Mutating an antibody Fv against the transcriptional antiterminator Rof

The starting design is an antibody Fv that sits across loops, strands and helices of Rof, a transcriptional antiterminator from Pseudomonadota.

Target sequence: MINHRNESDYQPISCASYDQYEIAIMHRSRMHLVWDDGNVIYDQVVTPLNLRTADGQEFLVLRLDTGETREVRLDHIRRVATL

Starting design: VH: EVQLVQSGAEVKKPGASVKVSCKASGYTFIADVMYWVRQAPGQGLEWIGEINTNTGRTNFNEKFKSRATLTVDTSTSTAYLELSSLRSEDTAVYYCARDFPFDYWGQGTLVTVSS VL: DIQMTQSPSSLSASVGDRVTITCKASQNINKLLAWFQQKPGKAPKGLIYSASTLASGVPSRFSGSGSGTDFTLTISSLQPEDFATYYCQQYRSIARTFGQGTKVEIK

Folding the sequences together gives this model.
């Protein structure tokens, strides 16, 4: 379960970047994603599934190559490269 | 071609502040993290902190958190490190670099702190 | 903070030698480790990321291996331009740390 918090520190990404995630979701384009959880950095190949907004925060819903589904807050994404 | 070009060398007195710039060209800051590293003479590399150039989100080495400020001006594609309350042990070359995959580095800015 | 310890601190070698530098992390960093080369008066240059992935334009004589806590940089046949100081960096934590460096000198 994603632990959502109503944090004042959420900083929205640009519309252009948001649109890039929408395109990747439409095409099921696997991507090399580097993100953090506020402490630890993750570097994995993922499949983007959806975008979700909750409590003023925006998330990428994705699937890891292990099959696990995860949600990543958009302002914690550090690098994206399509494969 | 991607380049990170830093501002020139600085000489400061203890207690002053310094602001080092890092201008990016050949790409925009839109989906990237820039980080800052320093190297005292004859010493190794020390990570200062980082800024997400898309959102302005920052993280710092706890050692510098009270004295360091990172900003980005997206209209000029320029990142800034400001370090306040300078001491002689802050004498170092300061580098900006693109975070993962660590492929581009600025040329370095020598900051000398002496009375 | 995650401590990174390099061995050796320095070494002397001849052109053509195989050089091995190790880096130990104080805790598991998976494969989130990068290697850098730095020549005097120059900025560091990325060699390897993700423990074993060669950065663009880096000669194939450089290789990296390891996972978890123990990592190795290998130069298979040392060239004159390889005399430099080498650093590892963990990026498992947002708070990045570097090894203390390994200076490779001409014998």
């Amino acid at each position: 379960m994603i632990n959502h918090r109503n944090e004042s520190d959420y900083q929205p990404i640009s519309c252009a970047s948001y649109d890039q995630y929408e395109i990747a979701i439409m095409h099921r384009s696997r991507m090399h994603l580097v993100w953090d959880d506020g402490n630890v950095i993750y570097d994995q190949v993922v499949t983007p599934l959806n975008l979700r907004t909750a409590d003023g925060q925006e998330f990428l819903v994705l699937r890891l190559d292990t099959g696990e589904t995860r949600e990543v807050r958009l302002d914690h994404i550090r690098r994206v490269a399509t494969l | 071609e991607v380049q990170l070009v830093q501002s020139g060398a600085e000489v400061k007195k203890p207690g002053a502040s310094v602001k080092v710039s890092c201008k990016a060209s050949g790409y925009t800051f839109i989906a990237d993290v820039m980080y800052w590293v320093r190297q005292a003479p004859g010493q190794g590399l020390e990570w200062i902190g980082e800024i997400n150039t898309n959102t302005g989100r920052t993280n710092f080495n706890e050692k510098f958190k009270s004295r360091a400020t990172l900003t980005v001006d997206t209209s000029t594609s320029t990142a800034y490190l400001e370090l306040s309350s300078l001491r002689s042990e802050d004498t170092a070359v300061y580098y900006c670099a693109r975070d993962f995959p660590f492929d581009y580095w600025g040329q370095g800015t020598l900051v000398t702190v002496s009375s | 903070d995650i401590q990174m310890t390099q061995s050796p601190s320095s070494l002397s070698a001849s052109v053509g030698d195989r050089v091995t530098i190790t880096c130990k992390a104080s805790q598991n960093i998976n494969k989130l480790l990068a290697w850098f080369q730095q020549k005097p008066g120059k900025a560091p240059k990325g060699l390897i990321y993700s423990a074993s992935t060669l950065a663009s334009g880096v000669p194939s004589r450089f290789s990296g291996s390891g996972s978890g806590t123990d990592f190795t940089l290998t130069i298979s046949s040392l060239q004159p331009e390889d005399f430099a100081t080498y650093y590892c960096q963990q990026y498992r934590s947002i708070a990045r740390t570097f090894g203390q460096g390994t200076k490779v000198e001409i014998k």

Every structure and outcome here is computed, and none is measured. Numbering is sequential along each chain. Binder residues are always marked heavy or light, and all others belong to the target.

Heavy Glu50 and heavy Asp99 form salt bridges with the target's Arg78, while heavy Val33 rests against it. The second heavy loop reaches Ser14, Ser17 and Asp75, and heavy Phe100 lies against Val34 and its neighbours. Light Arg92 and light Ile94 make backbone hydrogen bonds with Ile41 and Asn39, respectively.

Each round mutates the working design, the best so far. Its mutations carry forward only if the variant ranks better.

1. Q: Heavy Glu50 and heavy Asp99 pair with Arg78, and heavy Pro101 grazes Arg79. What follows from methionine, tyrosine and phenylalanine in their respective places? A: The variant ranks far worse. No reliable pose emerges, plausibly because Arg78 loses both acidic partners.

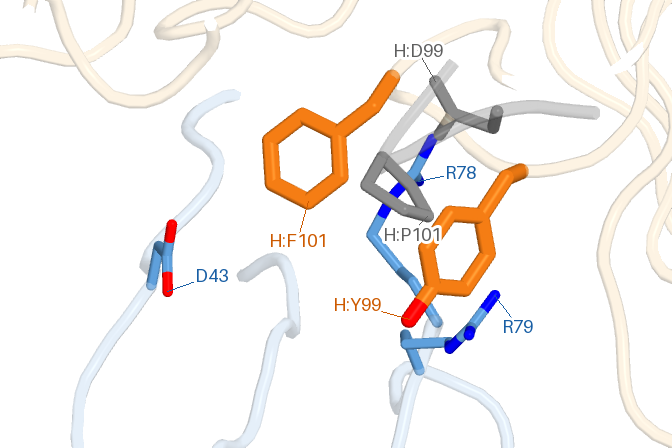
Tyrosine in place of heavy Asp99 and phenylalanine in place of heavy Pro101 are overlaid on the earlier pose near Asp43, Arg78 and Arg79, with old side chains gray, new ones orange and target residues blue. Only one of the repeated predictions is pictured each time, with dashes for its possible hydrogen bonds; the text follows the consensus of the predictions, so the two can differ.

2. Q: Heavy Thr55 touches Gln11, Ile13 and Asp75, heavy Asp99 pairs with Arg78, and light Arg96 puts a like charge near that arginine. What about lysine, methionine and leucine in their respective places? A: The ranking is about the same. The lysine meets Pro12 and Ile13, the methionine's backbone bonds to Arg79, and the leucine grazes Ile41. Heavy Tyr35 gains a hydrogen bond to Arg78, perhaps offsetting the lost salt bridge.

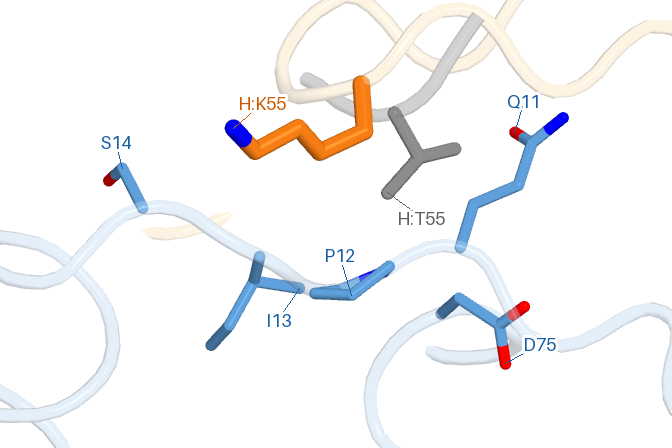
Lysine in place of heavy Thr55 is shown with Gln11, Pro12, Ile13 and Asp75.

3. Q: Heavy Asp32 brushes Arg78 and Arg79, heavy Gly56 brushes Gln11, and light Leu32 rests on Asp43. How do arginines in place of the first two and glutamate in place of the third fare? A: The design is predicted to bind far worse, and it has no dependable pose. Repulsion is a likely cause, since the new charges would sit near like charges on Rof.

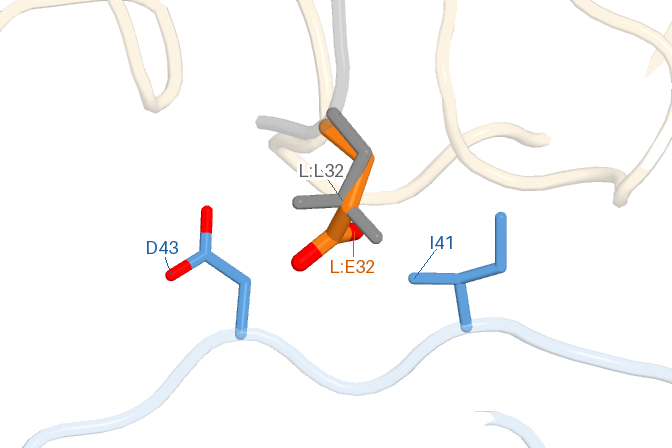
Glutamate in place of light Leu32 appears with Ile41 and Asp43.

4. Q: Heavy Asn54 hydrogen-bonds to Ser17 and the Ser14 backbone, light Tyr91 skims Ile41 and Asp43, and light Ser93 skims Asn39 and Ile41. What do aspartate, leucine and valine do in their respective places? A: The modelled interface improves, and all three join the working design. The aspartate keeps both bonds, adds one to the Ser14 side chain and contacts Ile13. The valine settles against Asn39, the leucine skims Ile41, and heavy Asp99 loses its salt bridge. A carboxylate probably suits the two serine hydroxyls, though its contribution is not isolated.

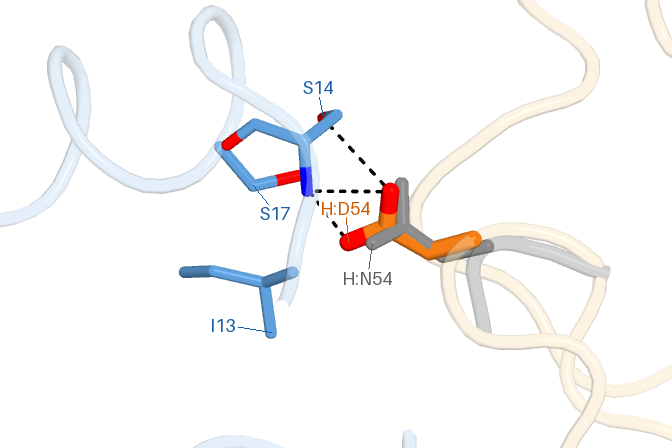
Aspartate in place of heavy Asn54 is shown with Ile13, Ser14 and Ser17.

5. Q: Heavy Ala31 lightly touches Ser17, Arg78 and Arg79, heavy Val33 rests on Arg78, and light Thr53 has no lasting contact. What comes of methionine, glutamate and serine in their respective places? A: This is expected to be a weaker binder. The methionine makes only glancing contacts and the serine no stable ones. Both the glutamate and heavy Asp99 gain salt bridges to Arg78, so crowding acids there may cost more than it returns.

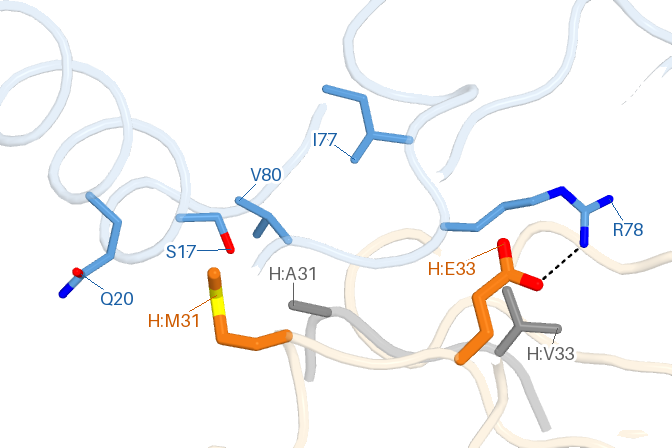
Methionine in place of heavy Ala31 and glutamate in place of heavy Val33 appear with Ser17, Gln20, Arg78 and Val80.

6. Q: Heavy Val33 contacts Arg78, heavy Asp54 holds Ile13, Ser14 and Ser17, and light Val93 meets Asn39. What happens with glycine, asparagine and arginine in their respective places? A: The modelled interface deteriorates sharply. The arginine reaches Asn39 and Val40, but the glycine loses Arg78 and the asparagine gives up Ile13 and the Ser14 side chain. Those heavy-chain losses probably outweigh the gain.

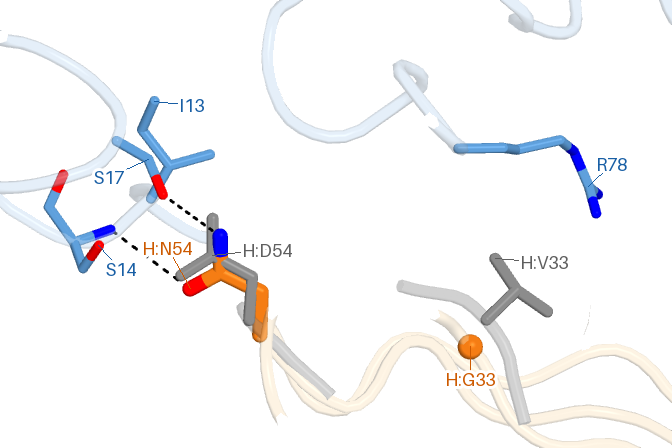
Asparagine in place of heavy Asp54 and glycine in place of heavy Val33 appear with Ile13, Ser14, Ser17 and Arg78.

7. Q: Heavy Asp32 grazes Arg78, heavy Val33 rests on it, and heavy Thr55 contacts Gln11, Ile13 and Asp75. How do tyrosine, tryptophan and serine fare in their respective places? A: The variant ranks better and becomes the working design. The tyrosine lies against Arg79 and hydrogen-bonds to it. The tryptophan spans His76, Ile77 and Arg78, bonding to the Ile77 backbone, while the serine keeps Gln11 and Ile13. Broad rings plausibly suit the flat arginine groups, but the three mutations share the credit.

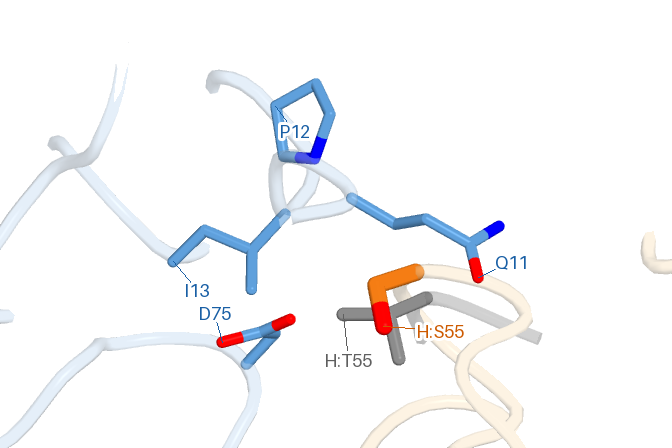
Serine in place of heavy Thr55 is shown with Gln11, Ile13 and Asp75.

8. Q: Heavy Ala31 brushes Arg78 and Arg79, while light Lys31 and light Ala55 have no stable contacts. What about methionine, threonine and glutamine in their respective places? A: Predicted binding is essentially unchanged. The methionine adds a faint touch on Val80 and the other two remain unengaged, suggesting that these positions are peripheral.

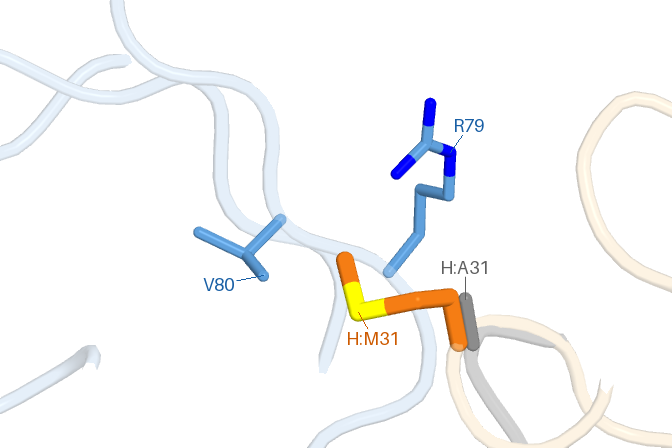
Methionine in place of heavy Ala31 appears with Arg79 and Val80.

9. Q: Heavy Trp33 covers His76 through Arg78, heavy Ser55 meets Gln11 and Ile13, and light Leu91 skims Ile41. What follows from tyrosine, threonine and tyrosine in their respective places? A: The design is predicted to bind worse. Heavy Tyr33 keeps Arg78 and bonds to the Asp75 backbone but loses His76 and Ile77. The threonine loses the backbone bond to Gln11, and light Tyr91 still only skims Ile41. The smaller ring at heavy position 33 may cover too little.

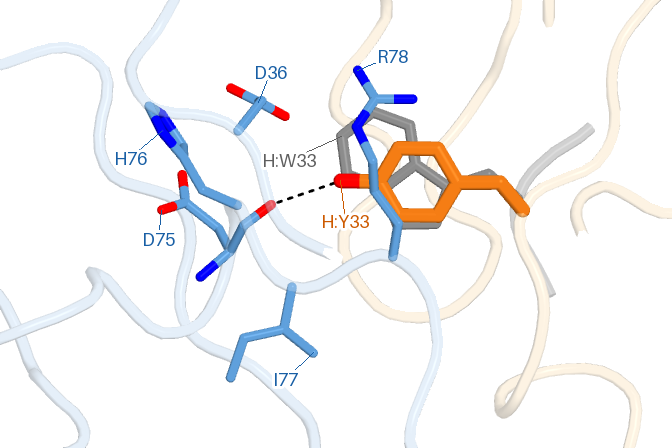
Tyrosine in place of heavy Trp33 is shown with Asp75, His76, Ile77 and Arg78.

10. Q: Heavy Arg57 forms salt bridges with Asp9 and Asp75, while light Arg92 and light Ile94 bond backbone to backbone with Ile41 and Asn39. What do tyrosine, valine and asparagine do in their respective places? A: A much weaker binder is expected. The tyrosine touches both acids without pairing charges, and both light-chain backbone bonds disappear. Either loss could account for the drop.

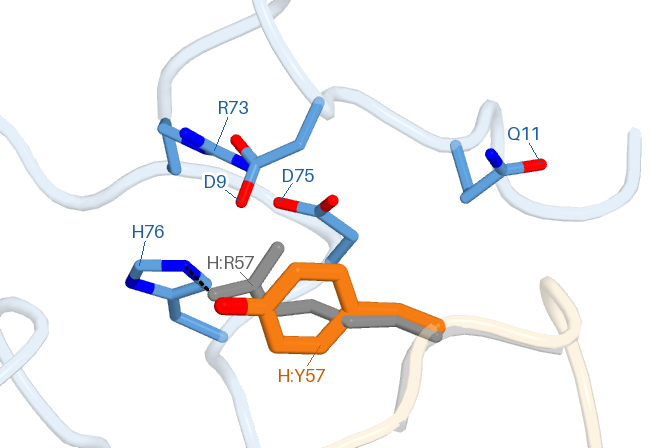
Tyrosine in place of heavy Arg57 appears with Asp9, Gln11, Asp75 and His76.

11. Q: Heavy Ser55 bonds to Gln11, light Ile94 lies against Asp36, Gly38 and Asn39, and light Arg96 sits near Arg78. What comes of threonine, valine and leucine in their respective places? A: The variant ranks worse. The leucine removes a like charge, but the threonine loses the Gln11 bond, and the valine shifts its packing to Ile41 while keeping the Asn39 backbone bond. Heavy Tyr32 also loses its bond to Arg79. Together these losses seem to outweigh any relief of repulsion.

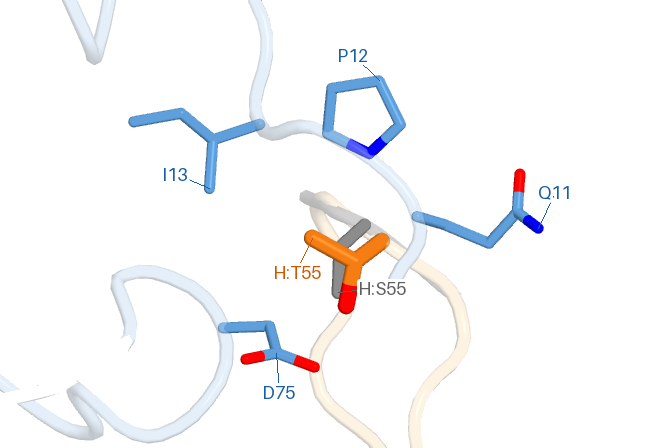
Threonine in place of heavy Ser55 is shown with Gln11, Ile13 and Asp75.

12. Q: Heavy Phe102 and light Lys31 make no lasting contact, and light Leu91 grazes Ile41. How do leucine, threonine and isoleucine fare in their respective places? A: The design is predicted to bind better, so all three carry forward. The new residues touch Rof no more than the old ones did. Heavy Phe100 shifts from Arg78 to Ile41, and heavy Asp99 loses an Arg78 salt bridge it had regained. The contacts do not explain the gain, though repacking within the Fv might.

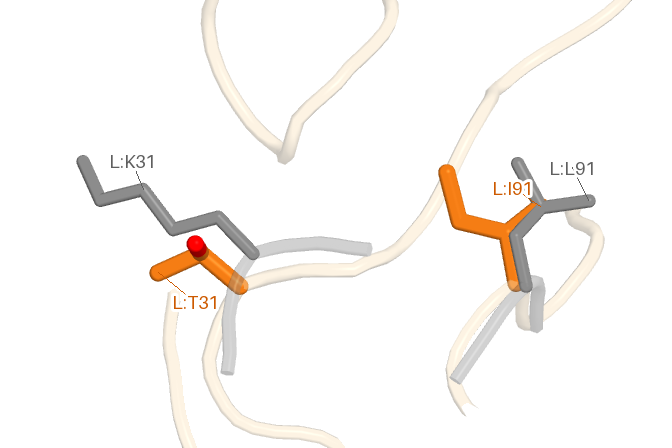
Isoleucine in place of light Leu91 and threonine in place of light Lys31 appear with no target residue close enough to draw.

13. Q: Heavy Asn59 brushes Arg78, light Ser50 brushes Asp43, and light Ile94 fits against Asp36, Gly38 and Asn39. What happens with valine, leucine and phenylalanine in their respective places? A: The modelled interface deteriorates greatly. The valine and leucine remain marginal, and the phenylalanine adds Ile41 and Arg78. Meanwhile heavy Arg57 trades Asp9 for Asp36 and heavy Trp33 loses its packing against Ile77, so the added bulk may disturb the heavy chain's fit.

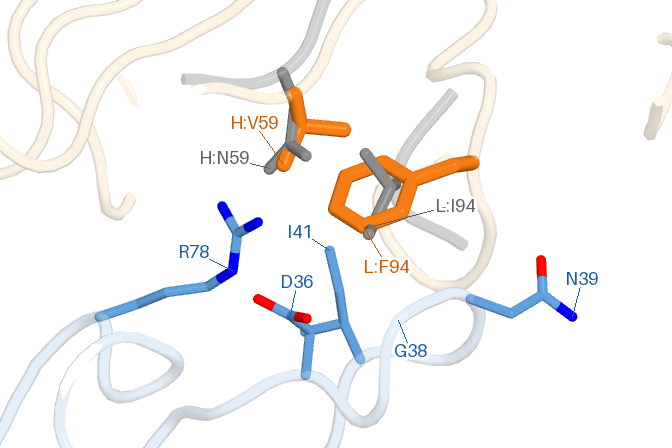
Phenylalanine in place of light Ile94 and valine in place of heavy Asn59 appear with Asp36, Asn39, Ile41 and Arg78.

14. Q: Heavy Tyr32 bonds to Arg79, heavy Asn52 to the Asp75 backbone, and heavy Ser55 to Gln11. What about phenylalanine, serine and threonine in their respective places? A: The ranking hardly moves. The first two hydrogen bonds vanish, but the phenylalanine still lies against Arg79, and the threonine keeps the Gln11 bond while adding Pro12 and Asp75. The lost bonds may be dispensable, or the added packing may compensate.

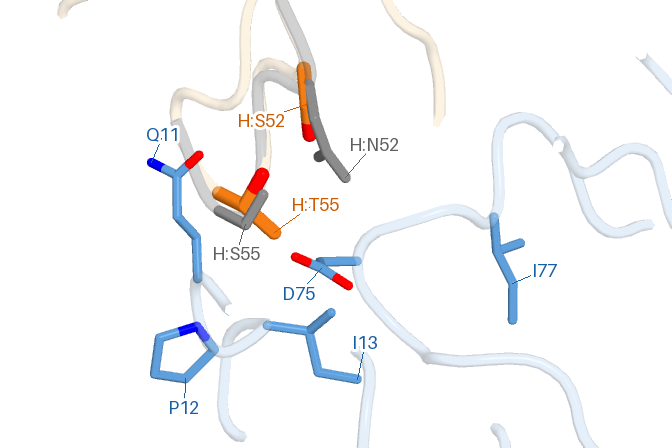
Threonine in place of heavy Ser55 and serine in place of heavy Asn52 appear with Gln11, Pro12, Ile13 and Asp75.

15. Q: Heavy Asp99 grazes Arg78, heavy Phe100 contacts Val34, Ile41 and Arg79, and light Ile91 skims Ile41. What follows from glutamate, threonine and tyrosine in their respective places? A: The variant is expected to be a weaker binder. The glutamate gains a salt bridge to Arg78 and the tyrosine still skims Ile41, but the threonine only brushes Arg79. Losing the ring's hydrophobic packing is the likeliest cause.

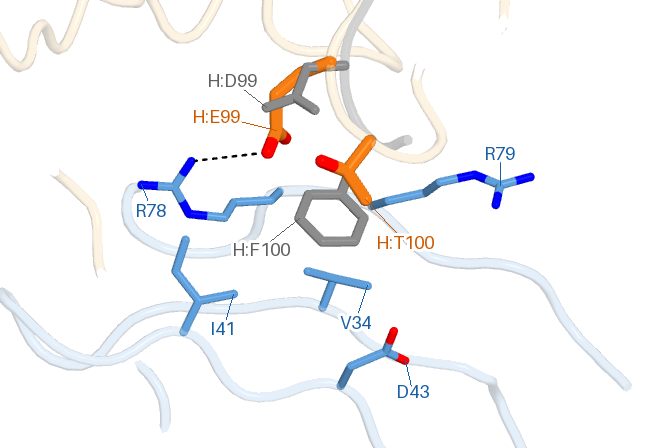
Threonine in place of heavy Phe100 and glutamate in place of heavy Asp99 appear with Val34, Ile41, Arg78 and Arg79.

16. Q: Heavy Asn52 bonds to the Asp75 backbone, heavy Asp54 holds Ile13, Ser14 and Ser17, and heavy Phe100 covers Val34 and Ile41. What do serine, arginine and tyrosine do in their respective places? A: The design ranks worse. The tyrosine gains a bond to Asp43 but leaves Ile41, the serine disengages, and the arginine keeps only Ser17. A long cation probably fits the serine pair less well than a short acid.

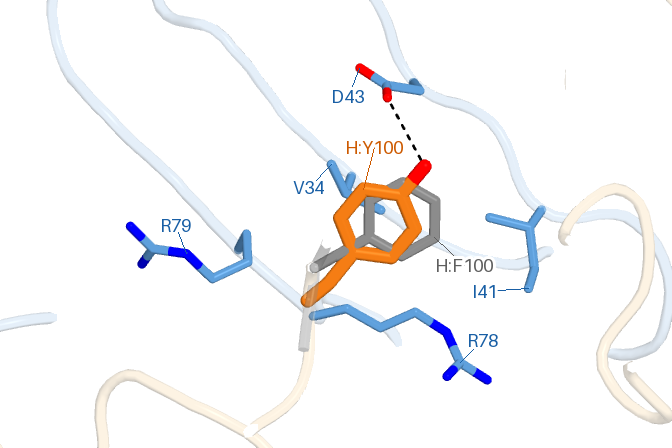
Tyrosine in place of heavy Phe100 is shown with Val34, Ile41, Asp43 and Arg79.

17. Q: Heavy Pro101 has no stable contact, light Leu32 grazes Ile41, and light Ile94 rests on Asp36, Gly38 and Asn39. How do phenylalanine, glycine and tyrosine fare in their respective places? A: Predicted binding is far worse. The phenylalanine reaches Arg79, the glycine loses touch with Rof, and the tyrosine gives up Asp36. These modest changes hardly explain so large a drop, and altered loop shape may contribute.

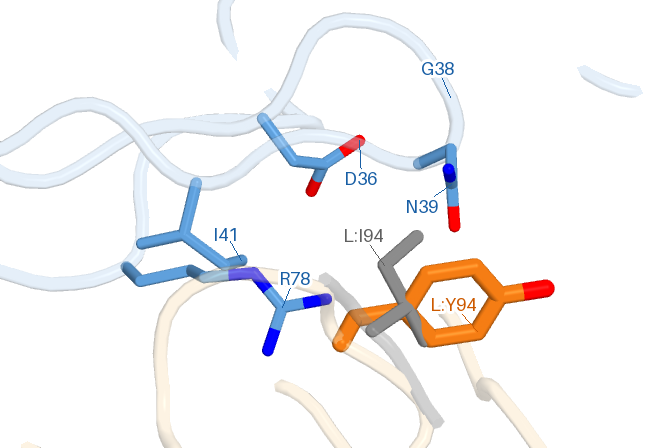
Tyrosine in place of light Ile94 appears with Asp36, Gly38 and Asn39.

The best design overall comes from round 12 and ranks far better than the start, with a confidently predicted interface. It combines rounds 4, 7 and 12, carrying Tyr32, Trp33, Asp54, Ser55 and Leu102 on the heavy chain, and Thr31, Ile91 and Val93 on the light chain.

Final design: VH: EVQLVQSGAEVKKPGASVKVSCKASGYTFIAYWMYWVRQAPGQGLEWIGEINTDSGRTNFNEKFKSRATLTVDTSTSTAYLELSSLRSEDTAVYYCARDFPLDYWGQGTLVTVSS VL: DIQMTQSPSSLSASVGDRVTITCKASQNINTLLAWFQQKPGKAPKGLIYSASTLASGVPSRFSGSGSGTDFTLTISSLQPEDFATYYCQQIRVIARTFGQGTKVEIK

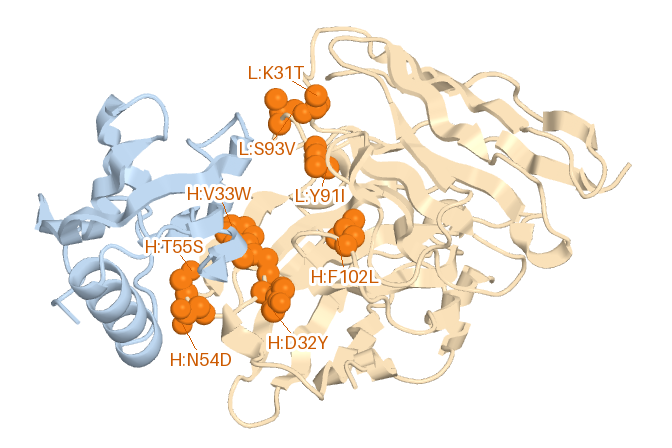
The whole final complex shows the target in pale blue and the binder in pale orange, with side chains that differ from the start as orange spheres.

Against Rof, the predictions favor aromatic cover from His76 through Arg79, with tryptophan at heavy 33, a ring at heavy 32, and heavy Glu50 as the acidic partner of Arg78. They favor a short acid at heavy 54 for Ser14 and Ser17, a small residue at heavy 55 that keeps its backbone bond to Gln11, and arginine at heavy 57 for Asp9 and Asp75. Across the rest of the site, they favor phenylalanine at heavy 100 over Val34 and Ile41, isoleucine at light 94, and intact backbone bonds from light 92 and light 94.

The predictions disfavor removing both acids beside Arg78, adding further like charges near charged target residues, shrinking heavy 33 or heavy 100, and putting a bulky ring at light 94. Extra salt bridges to Arg78 bring no dependable benefit. Because every round changes several residues, each of these preferences remains an inference.